The target is a DUF424 family protein from Thermoprotei.

Target sequence: MADLYSLKIIKTESSKTVLVCDAELLGKKFTESKGVLDISEEYYGGEIVEEEAVMTELINADYISLVGERSVNLGVKSGMIHPEAVTRISGIPYAIFVNTLF

Starting nanobody, numbered sequentially along the chain: QVQLVESGGGSVQPGGSLRLSCVVSGYIYSIDAMGWFRQVPGKGLEWVSGIWIGLGDTYYADSVKGRFTISQDNAKNTVYLQMNSLKPEDTAMYYCAAISFGPDLYDNRRYWGKGTQVTVSS

Predicted complex (target, then binder):
Amino acid sequence: MADLYSLKIIKTESSKTVLVCDAELLGKKFTESKGVLDISEEYYGGEIVEEEAVMTELINADYISLVGERSVNLGVKSGMIHPEAVTRISGIPYAIFVNTLF
Amino acid sequence: QVQLVESGGGSVQPGGSLRLSCVVSGYIYSIDAMGWFRQVPGKGLEWVSGIWIGLGDTYYADSVKGRFTISQDNAKNTVYLQMNSLKPEDTAMYYCAAISFGPDLYDNRRYWGKGTQVTVSS
Repeated sequence: MADLYSLKIIKTESSKTVLVCDAELLGKKFTESKGVLDISEEYYGGEIVEEEAVMTELINADYISLVGERSVNLGVKSGMIHPEAVTRISGIPYAIFVNTLF
Repeated sequence: QVQLVESGGGSVQPGGSLRLSCVVSGYIYSIDAMGWFRQVPGKGLEWVSGIWIGLGDTYYADSVKGRFTISQDNAKNTVYLQMNSLKPEDTAMYYCAAISFGPDLYDNRRYWGKGTQVTVSS
């Protein structure tokens, strides 16, 4: 009964990027008049994991991109995504965190 | 500068209780969220619980649901972690974290305490 996520981590010497989407959204594309949400496997495809693995990776990330109701909720739950900073495209929530302090 | 000071750690037997406190001082911006993490030596951090200050929404890791309760003091940026029915698996260094968002809500600053040890053993 576990909810599943695609978790991708991109590390450099100076930064950590965490990309997460609800697993069932991987590979889908949503279009509306104001924009396109392309959840490509090339960009978001990573390890398929449960909630705990995602929560572990969010707190020390320098960039976070979350797509889907469950993934965005983990961002809010962890305190890394402010609830008022969530955007929706075709009803699908999307949120980011960007560390502007390097 | 911002300081987070944890207190309330110690040694207890299995089934016992402890209450951790975390006080934030010296901050320039409001604190929006606070939480607790724990770490066993040689392992990564594990998220335990979080709270949105003011809003009051609380969250828990599955491993602690029903046993731990996070709460805030109405007077100031202080949070507590009430830990009941403690198990040997709860033995860890417990760290408090605080998060403050910038004006556009896409950036935040994260602050960490130095930790307080919790040991659960016979």

Every structure and effect described here comes from a model's prediction of the interface, not from measurement.

The first candidate carries N108G in CDR3, and predicted affinity rises sharply. The asparagine hydrogen-bonds to the backbone of target M80 and rests against F97. Glycine gives up these contacts and instead forms a main-chain hydrogen bond with V98, in a target strand. Binder F101 and Y106 also gain contacts with that strand, although binder D107 loses its hydrogen bond to target T100. Removing the side chain probably lets the two backbones approach more closely. This design becomes the baseline.

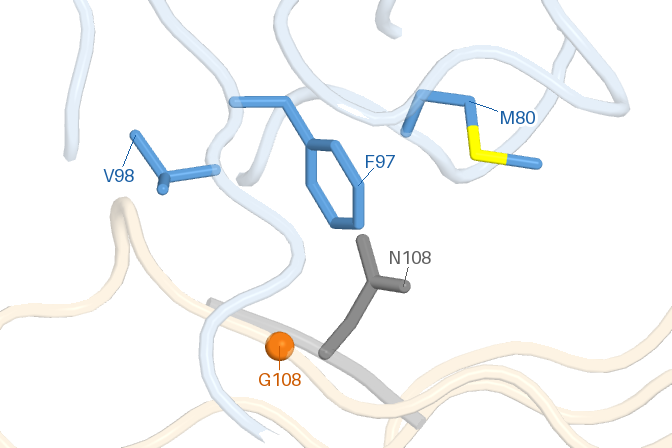
N108G beside target M80, F97 and V98, with the old side chain in gray, the new one in orange and target residues in blue. Only one of the repeated predictions is pictured each time, with dashes for its possible hydrogen bonds; some don't hold up in repeat predictions, and the text doesn't count them.

I99L, also in CDR3, is predicted to be deleterious. Isoleucine lies against target G79 and M80, whereas leucine keeps M80 and exchanges G79 for F97. Both are hydrophobic and equal in size, so the position of the branch may matter, but the contacts alone do not explain the loss. Isoleucine stays.

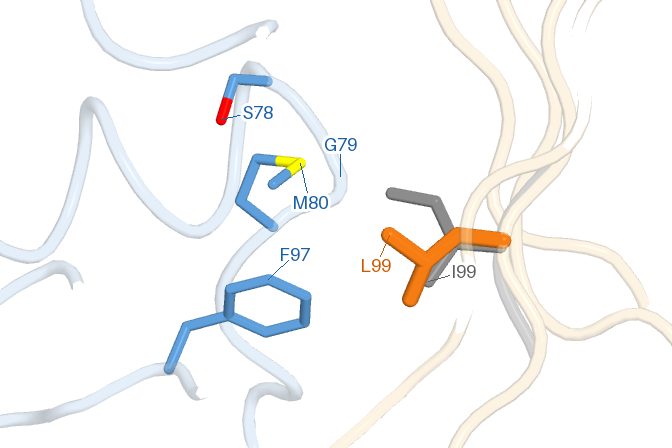
I99L with target S78, G79, M80 and F97.

With Y59K in CDR2, the candidate ranks far lower and is set aside. The tyrosine covers V76 and K77 in a target helix, and with lysine the complex can no longer be modelled reliably. A broad ring suits a valine and the hydrocarbon stem of a lysine, so its loss is a likely cause, perhaps compounded by placing a positive charge near target K77.

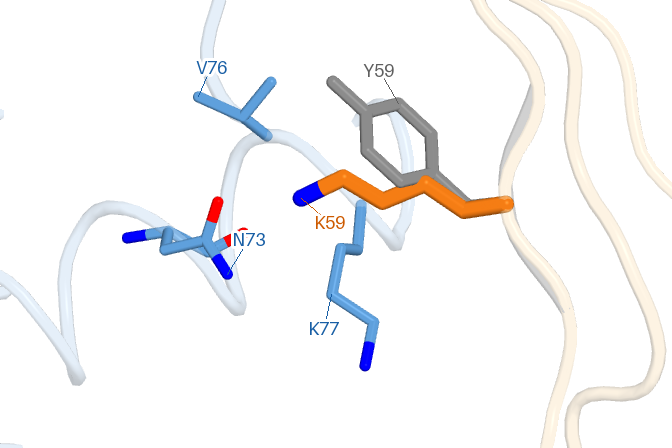
Y59K, laid onto the earlier design's pose, with target N73, V76 and K77.

I99M increases predicted affinity. Methionine trades target G79 for F97 while keeping M80, just as leucine did, so these partners cannot account for the opposite outcomes. Its unbranched, flexible chain may fit the space more easily. Binder R110 also shifts, gaining a hydrogen bond to the backbone of target S78 and giving up contacts with N60, A61 and M80. The baseline now includes M99.

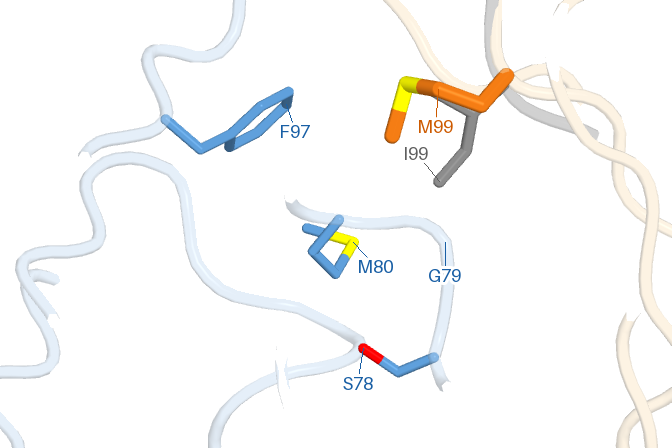
I99M among target S78, G79, M80 and F97.

The CDR3 pair F101H+L105T ranks worse. Histidine retains the phenylalanine's contacts with target H82 and F97, but replaces its packing against M80 with hydrogen bonds to the G79 and M80 backbone. Threonine, like leucine, touches target H82, while binder R110 loses its bond to S78. The new polar contacts may not repay the loss of hydrophobic surface, though the cost cannot be assigned to either mutation. Neither is kept.

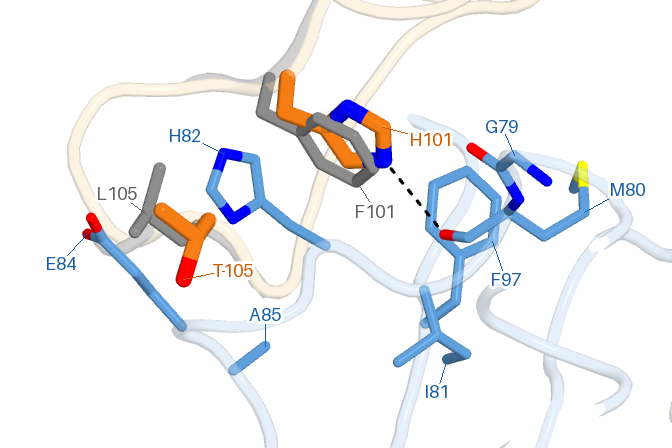
F101H+L105T with target G79, M80, I81, H82, E84, A85 and F97.

For D32L+Y59M, predicted affinity falls steeply, and no dependable binding arrangement emerges. In the baseline, D32 of CDR1 only grazes target H82, while Y59 lies across V76 and K77. Methionine is uncharged but, like lysine, lacks a flat ring. The result fits a need for that ring, although D32L may contribute. The baseline is unchanged.

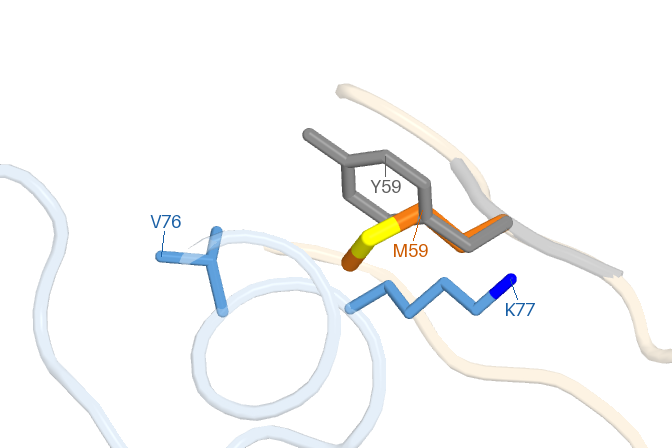
Y59M, laid onto the earlier design's pose, beside target V76 and K77.

D32E+G108K is predicted to be strongly deleterious, and the placement of the nanobody is again uncertain. Baseline G108 makes main-chain hydrogen bonds with target V98 and T100, a close approach that probably leaves little room for lysine. Glutamate lengthens a side chain that only skims target H82, and its effect cannot be separated. Both mutations are dropped.

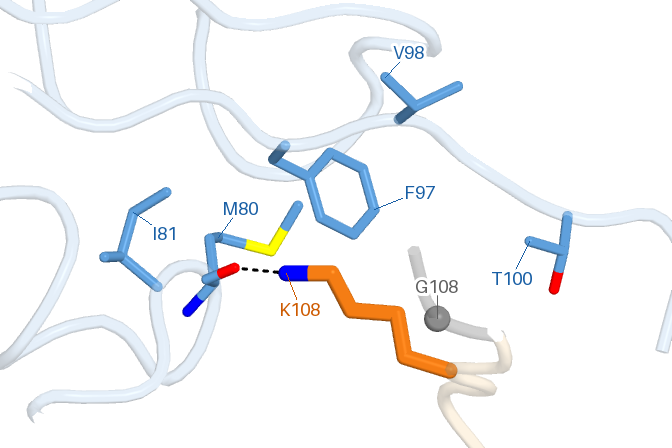
G108K with target M80, I81, F97, V98 and T100.

Combining D107E+G108N gives a candidate that ranks much worse. Glutamate touches target T100 as aspartate does. The restored asparagine returns to the M80 backbone and F97, and the main-chain bonds from position 108 to target V98 and T100 disappear. Binder M99 and F101 both lose contact with target F97. This largely reverses the rearrangement seen with N108G, which points to the asparagine without clearing D107E. The baseline stands.

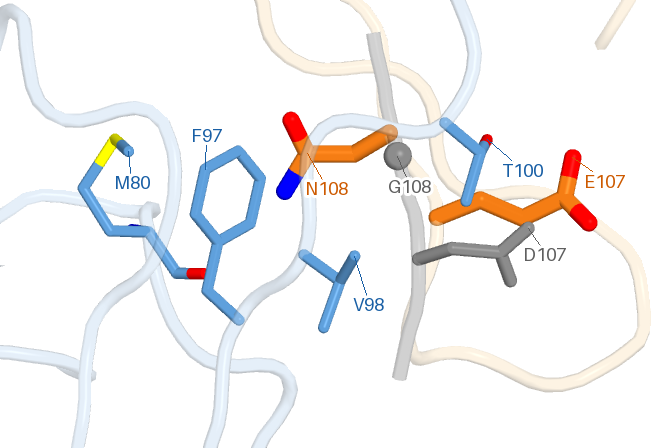
D107E+G108N near target M80, F97, V98 and T100.

Predicted affinity decreases with D32K+L105Y. Lysine makes fuller contact with target H82 than aspartate does, and tyrosine reaches E84 as well as H82. However, neighboring binder Y106 loses its contact with target I96. Extra bulk against the target loop may disturb the fit of CDR3 along the strand, but neither mutation is tested alone, and the pair is discarded.

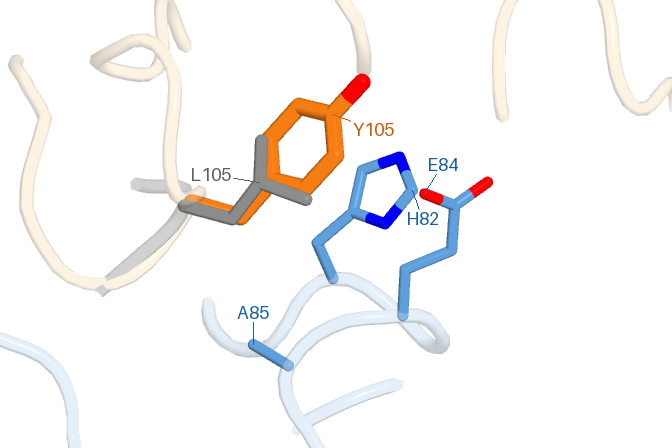
L105Y beside target H82, E84 and A85.

G54R+M99N is predicted to be beneficial. In CDR2, glycine has no consistent partner, and arginine comes into light contact with target H82 and E84, where its charge could complement the glutamate. At binder position 99, asparagine replaces methionine's packing against target M80 and F97 with a hydrogen bond to the G79 backbone, and binder R110 regains contact with M80. A small amide plausibly suits the exposed backbone of this loop. Either mutation could supply the gain, and both enter the baseline.

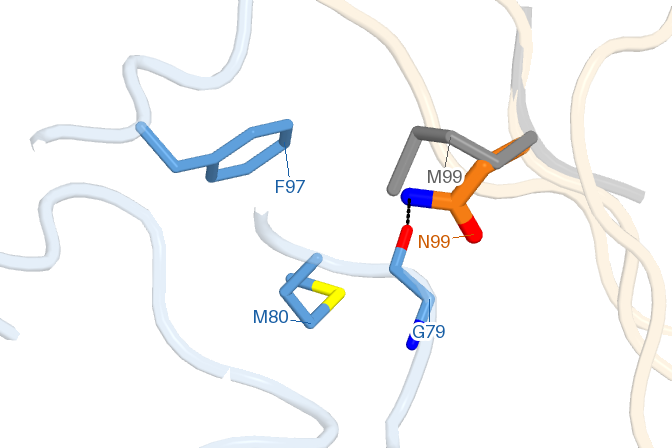
M99N with target G79, M80 and F97.

W52T in CDR2 brings a large fall in predicted affinity. Tryptophan hydrogen-bonds to the backbone of target V76 and spreads over V76, G79, I81, H82 and P83, spanning the end of a helix and the following loop. Threonine merely brushes V76. Binder A33, N99 and F101 pick up nearby contacts, but these apparently cannot replace an indole that offers both a wide surface and a hydrogen bond donor. W52 is retained.

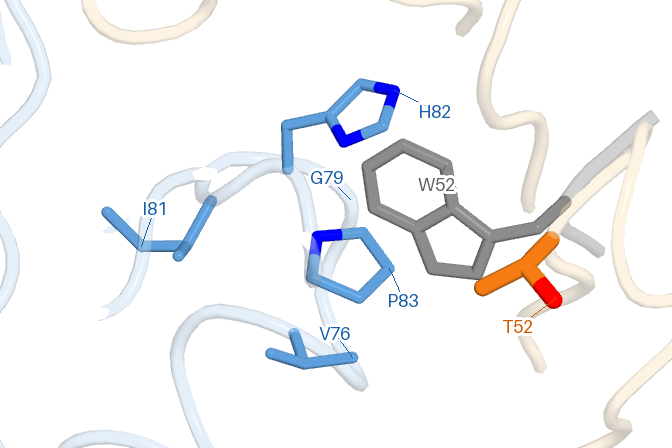
W52T with target V76, G79, I81, H82 and P83.

D107V is predicted to be neutral. Valine rests against target T100 just as aspartate does, which suggests that this contact does not depend on a negative charge. The baseline keeps its aspartate.

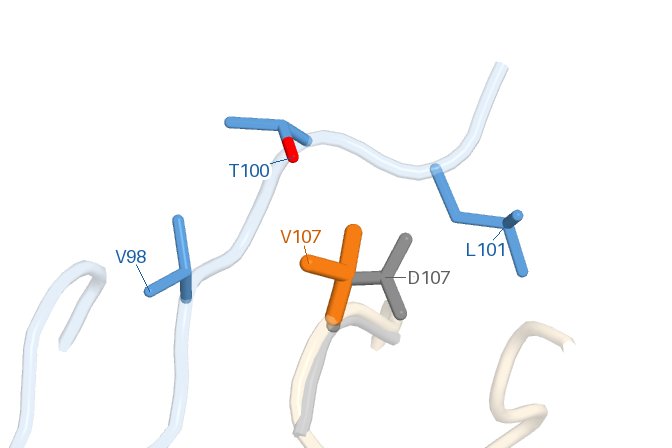
D107V near target V98, T100 and L101.

With Y111W in CDR3, the ranking is essentially unchanged. Neither ring has a persistent contact with the target, so the larger one probably has nothing more to bury. Contacts appear elsewhere, between binder Y29 and target F102 and between binder W47 and target S78, without an evident benefit. The mutation is not adopted.

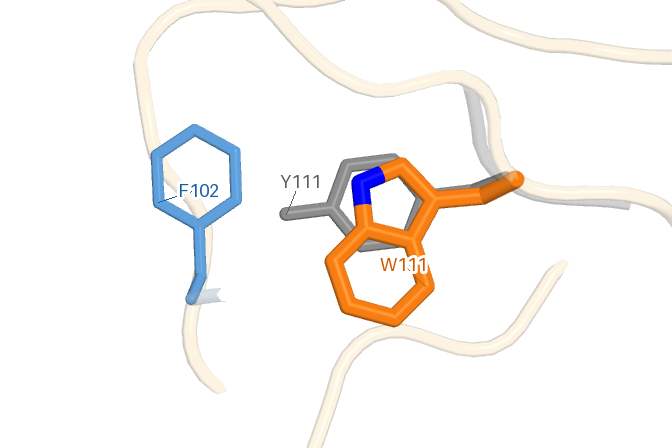
Y111W with target F102.

D104E leaves predicted affinity about where it was. This CDR3 position has no regular target partner with either side chain, and lengthening it while preserving the charge creates none. D104 stays.

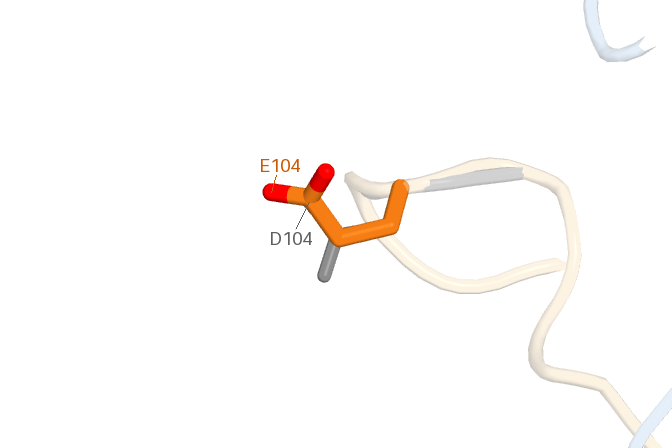
D104E, with no target residue close enough to be drawn.

The candidate with L55I+G108N ranks lower. In CDR2, leucine sits against target P83, which isoleucine only just reaches. Asparagine again exchanges the main-chain bonds to target V98 and T100 for contacts with M80 and F97. Binder F101 loses target F97 and Y106 loses V98, while binder E46 comes near the like-charged target E52. Although D107 recovers a hydrogen bond to target T100, the recurring pattern suggests that a side chain at 108 spoils the fit along the strand. The share due to L55I is unknown, and the baseline holds.

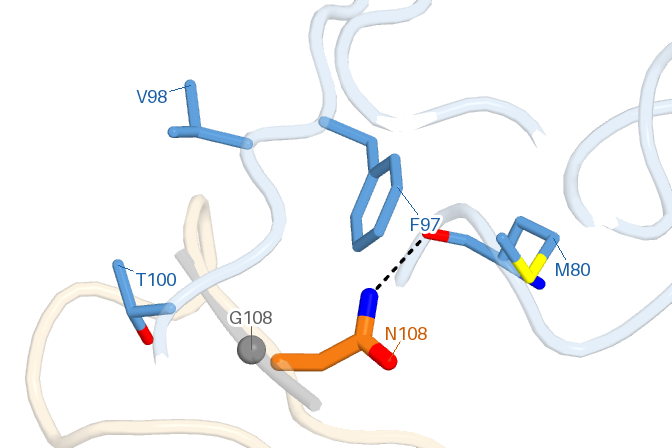
G108N with target M80, F97, V98 and T100.

L55E ranks about level with the baseline. Glutamate gives up the leucine's contact with target P83 and lies near E84, another negative charge, while binder W47 gains contact with target S78. The changes look unfavorable locally, and the contacts do not show why they are tolerated; exposure to solvent may soften the repulsion. Leucine is kept.

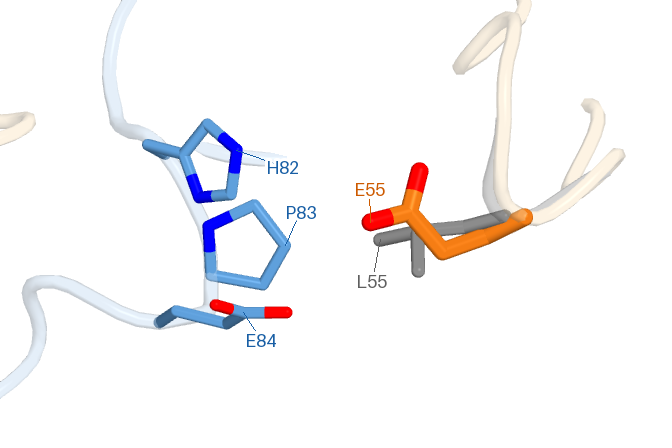
L55E beside target H82, P83 and E84.

When F101L is introduced, predicted affinity decreases greatly. Phenylalanine contacts target M80, H82 and F97, bridging the loop and the strand, but leucine reaches only H82 and F97. Binder W52 also loses its packing against target V76, and L105 loses E84. Hydrophobicity alone therefore seems insufficient. The breadth of the phenyl ring probably matters, as may its nonpolar character, given the earlier histidine candidate. F101 remains.

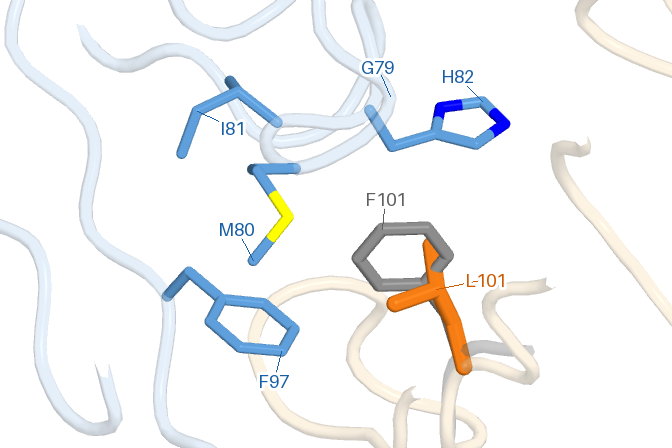
F101L among target G79, M80, I81, H82 and F97.

D107N makes no appreciable difference to the ranking. Aspartate leans on target T100, while asparagine makes only glancing contacts with V98, T100 and F102. Together with the valine result, this suggests that neither charge nor exact shape is important here. The baseline is left as it is.

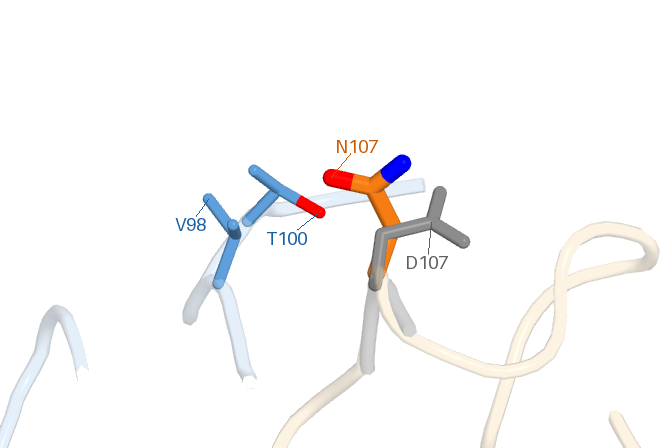
D107N near target V98 and T100.

F101H+R110I ranks far worse. Histidine again replaces packing against target M80 with a hydrogen bond to its backbone, while keeping H82 and F97. In the same CDR3 loop, isoleucine preserves the arginine's contact with M80, but its side chain cannot reproduce the hydrogen bonds to the backbone of target I59 and S78. Binder Y106 also loses packing against target V98. The drop is larger than with F101H+L105T, hinting that the arginine matters, though the partner mutation and baseline both differ. The pair is not kept.

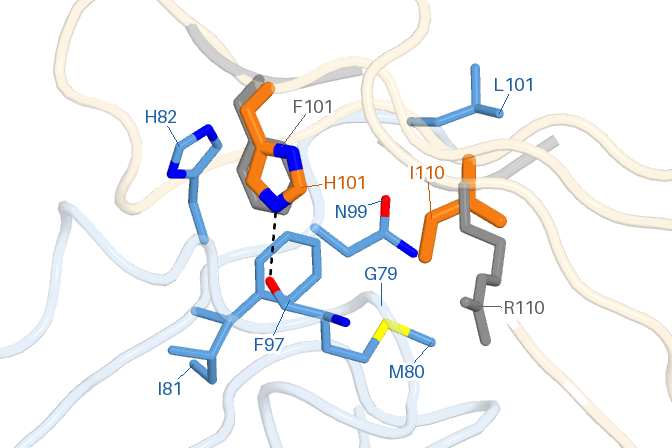
F101H+R110I with target G79, M80, I81, H82, F97, N99 and L101.

The best design overall carries G54R+I99N+N108G, with position 99 having passed through methionine. It ranks far higher than the starting nanobody, and its interface is predicted with confidence.

Final sequence: QVQLVESGGGSVQPGGSLRLSCVVSGYIYSIDAMGWFRQVPGKGLEWVSGIWIRLGDTYYADSVKGRFTISQDNAKNTVYLQMNSLKPEDTAMYYCAANSFGPDLYDGRRYWGKGTQVTVSS

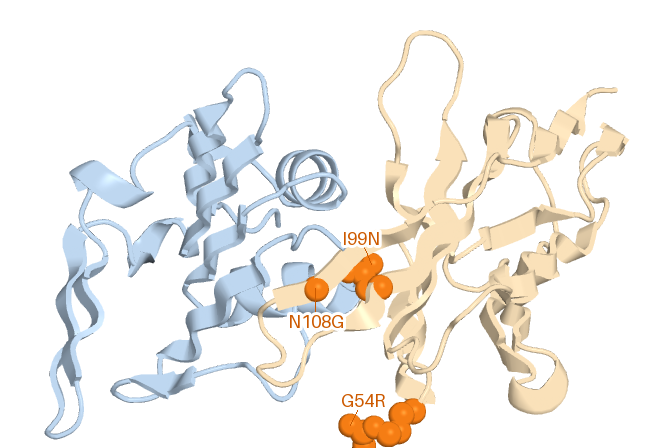
The whole final complex, with the target in pale blue, the binder in pale orange and side chains that differ from the start as orange spheres.

The predictions favor a binder that pairs its backbone with the target around V98 and covers the neighboring helix and loop with aromatic rings. Glycine at binder position 108 appears to allow that pairing, alongside Y106, which bonds to the V98 backbone and lies against I96 and V98. The preferred rings are tryptophan at 52, over target V76 to P83, tyrosine at 59, over V76 and K77, and phenylalanine at 101, among M80, H82 and F97.

Exposed target backbone is met by binder R110 at I59 and S78, and by N99 at G79. Support for these two is less direct, since asparagine is favored only together with R54, and arginine 110 is replaced only in a double mutant. Framework residues F37, L45 and W47 add hydrophobic contact with target I59, M55 and K77, but their importance is untested.

The changes the predictions discourage are a side chain at binder position 108, loss of the ring at 52, 59 or 101, and leucine at 99. Positions 55, 104, 107 and 111 tolerate the single mutations tried without gaining from them. On this surface, close backbone fit and well-placed rings appear to matter more than additional contacts at the rim.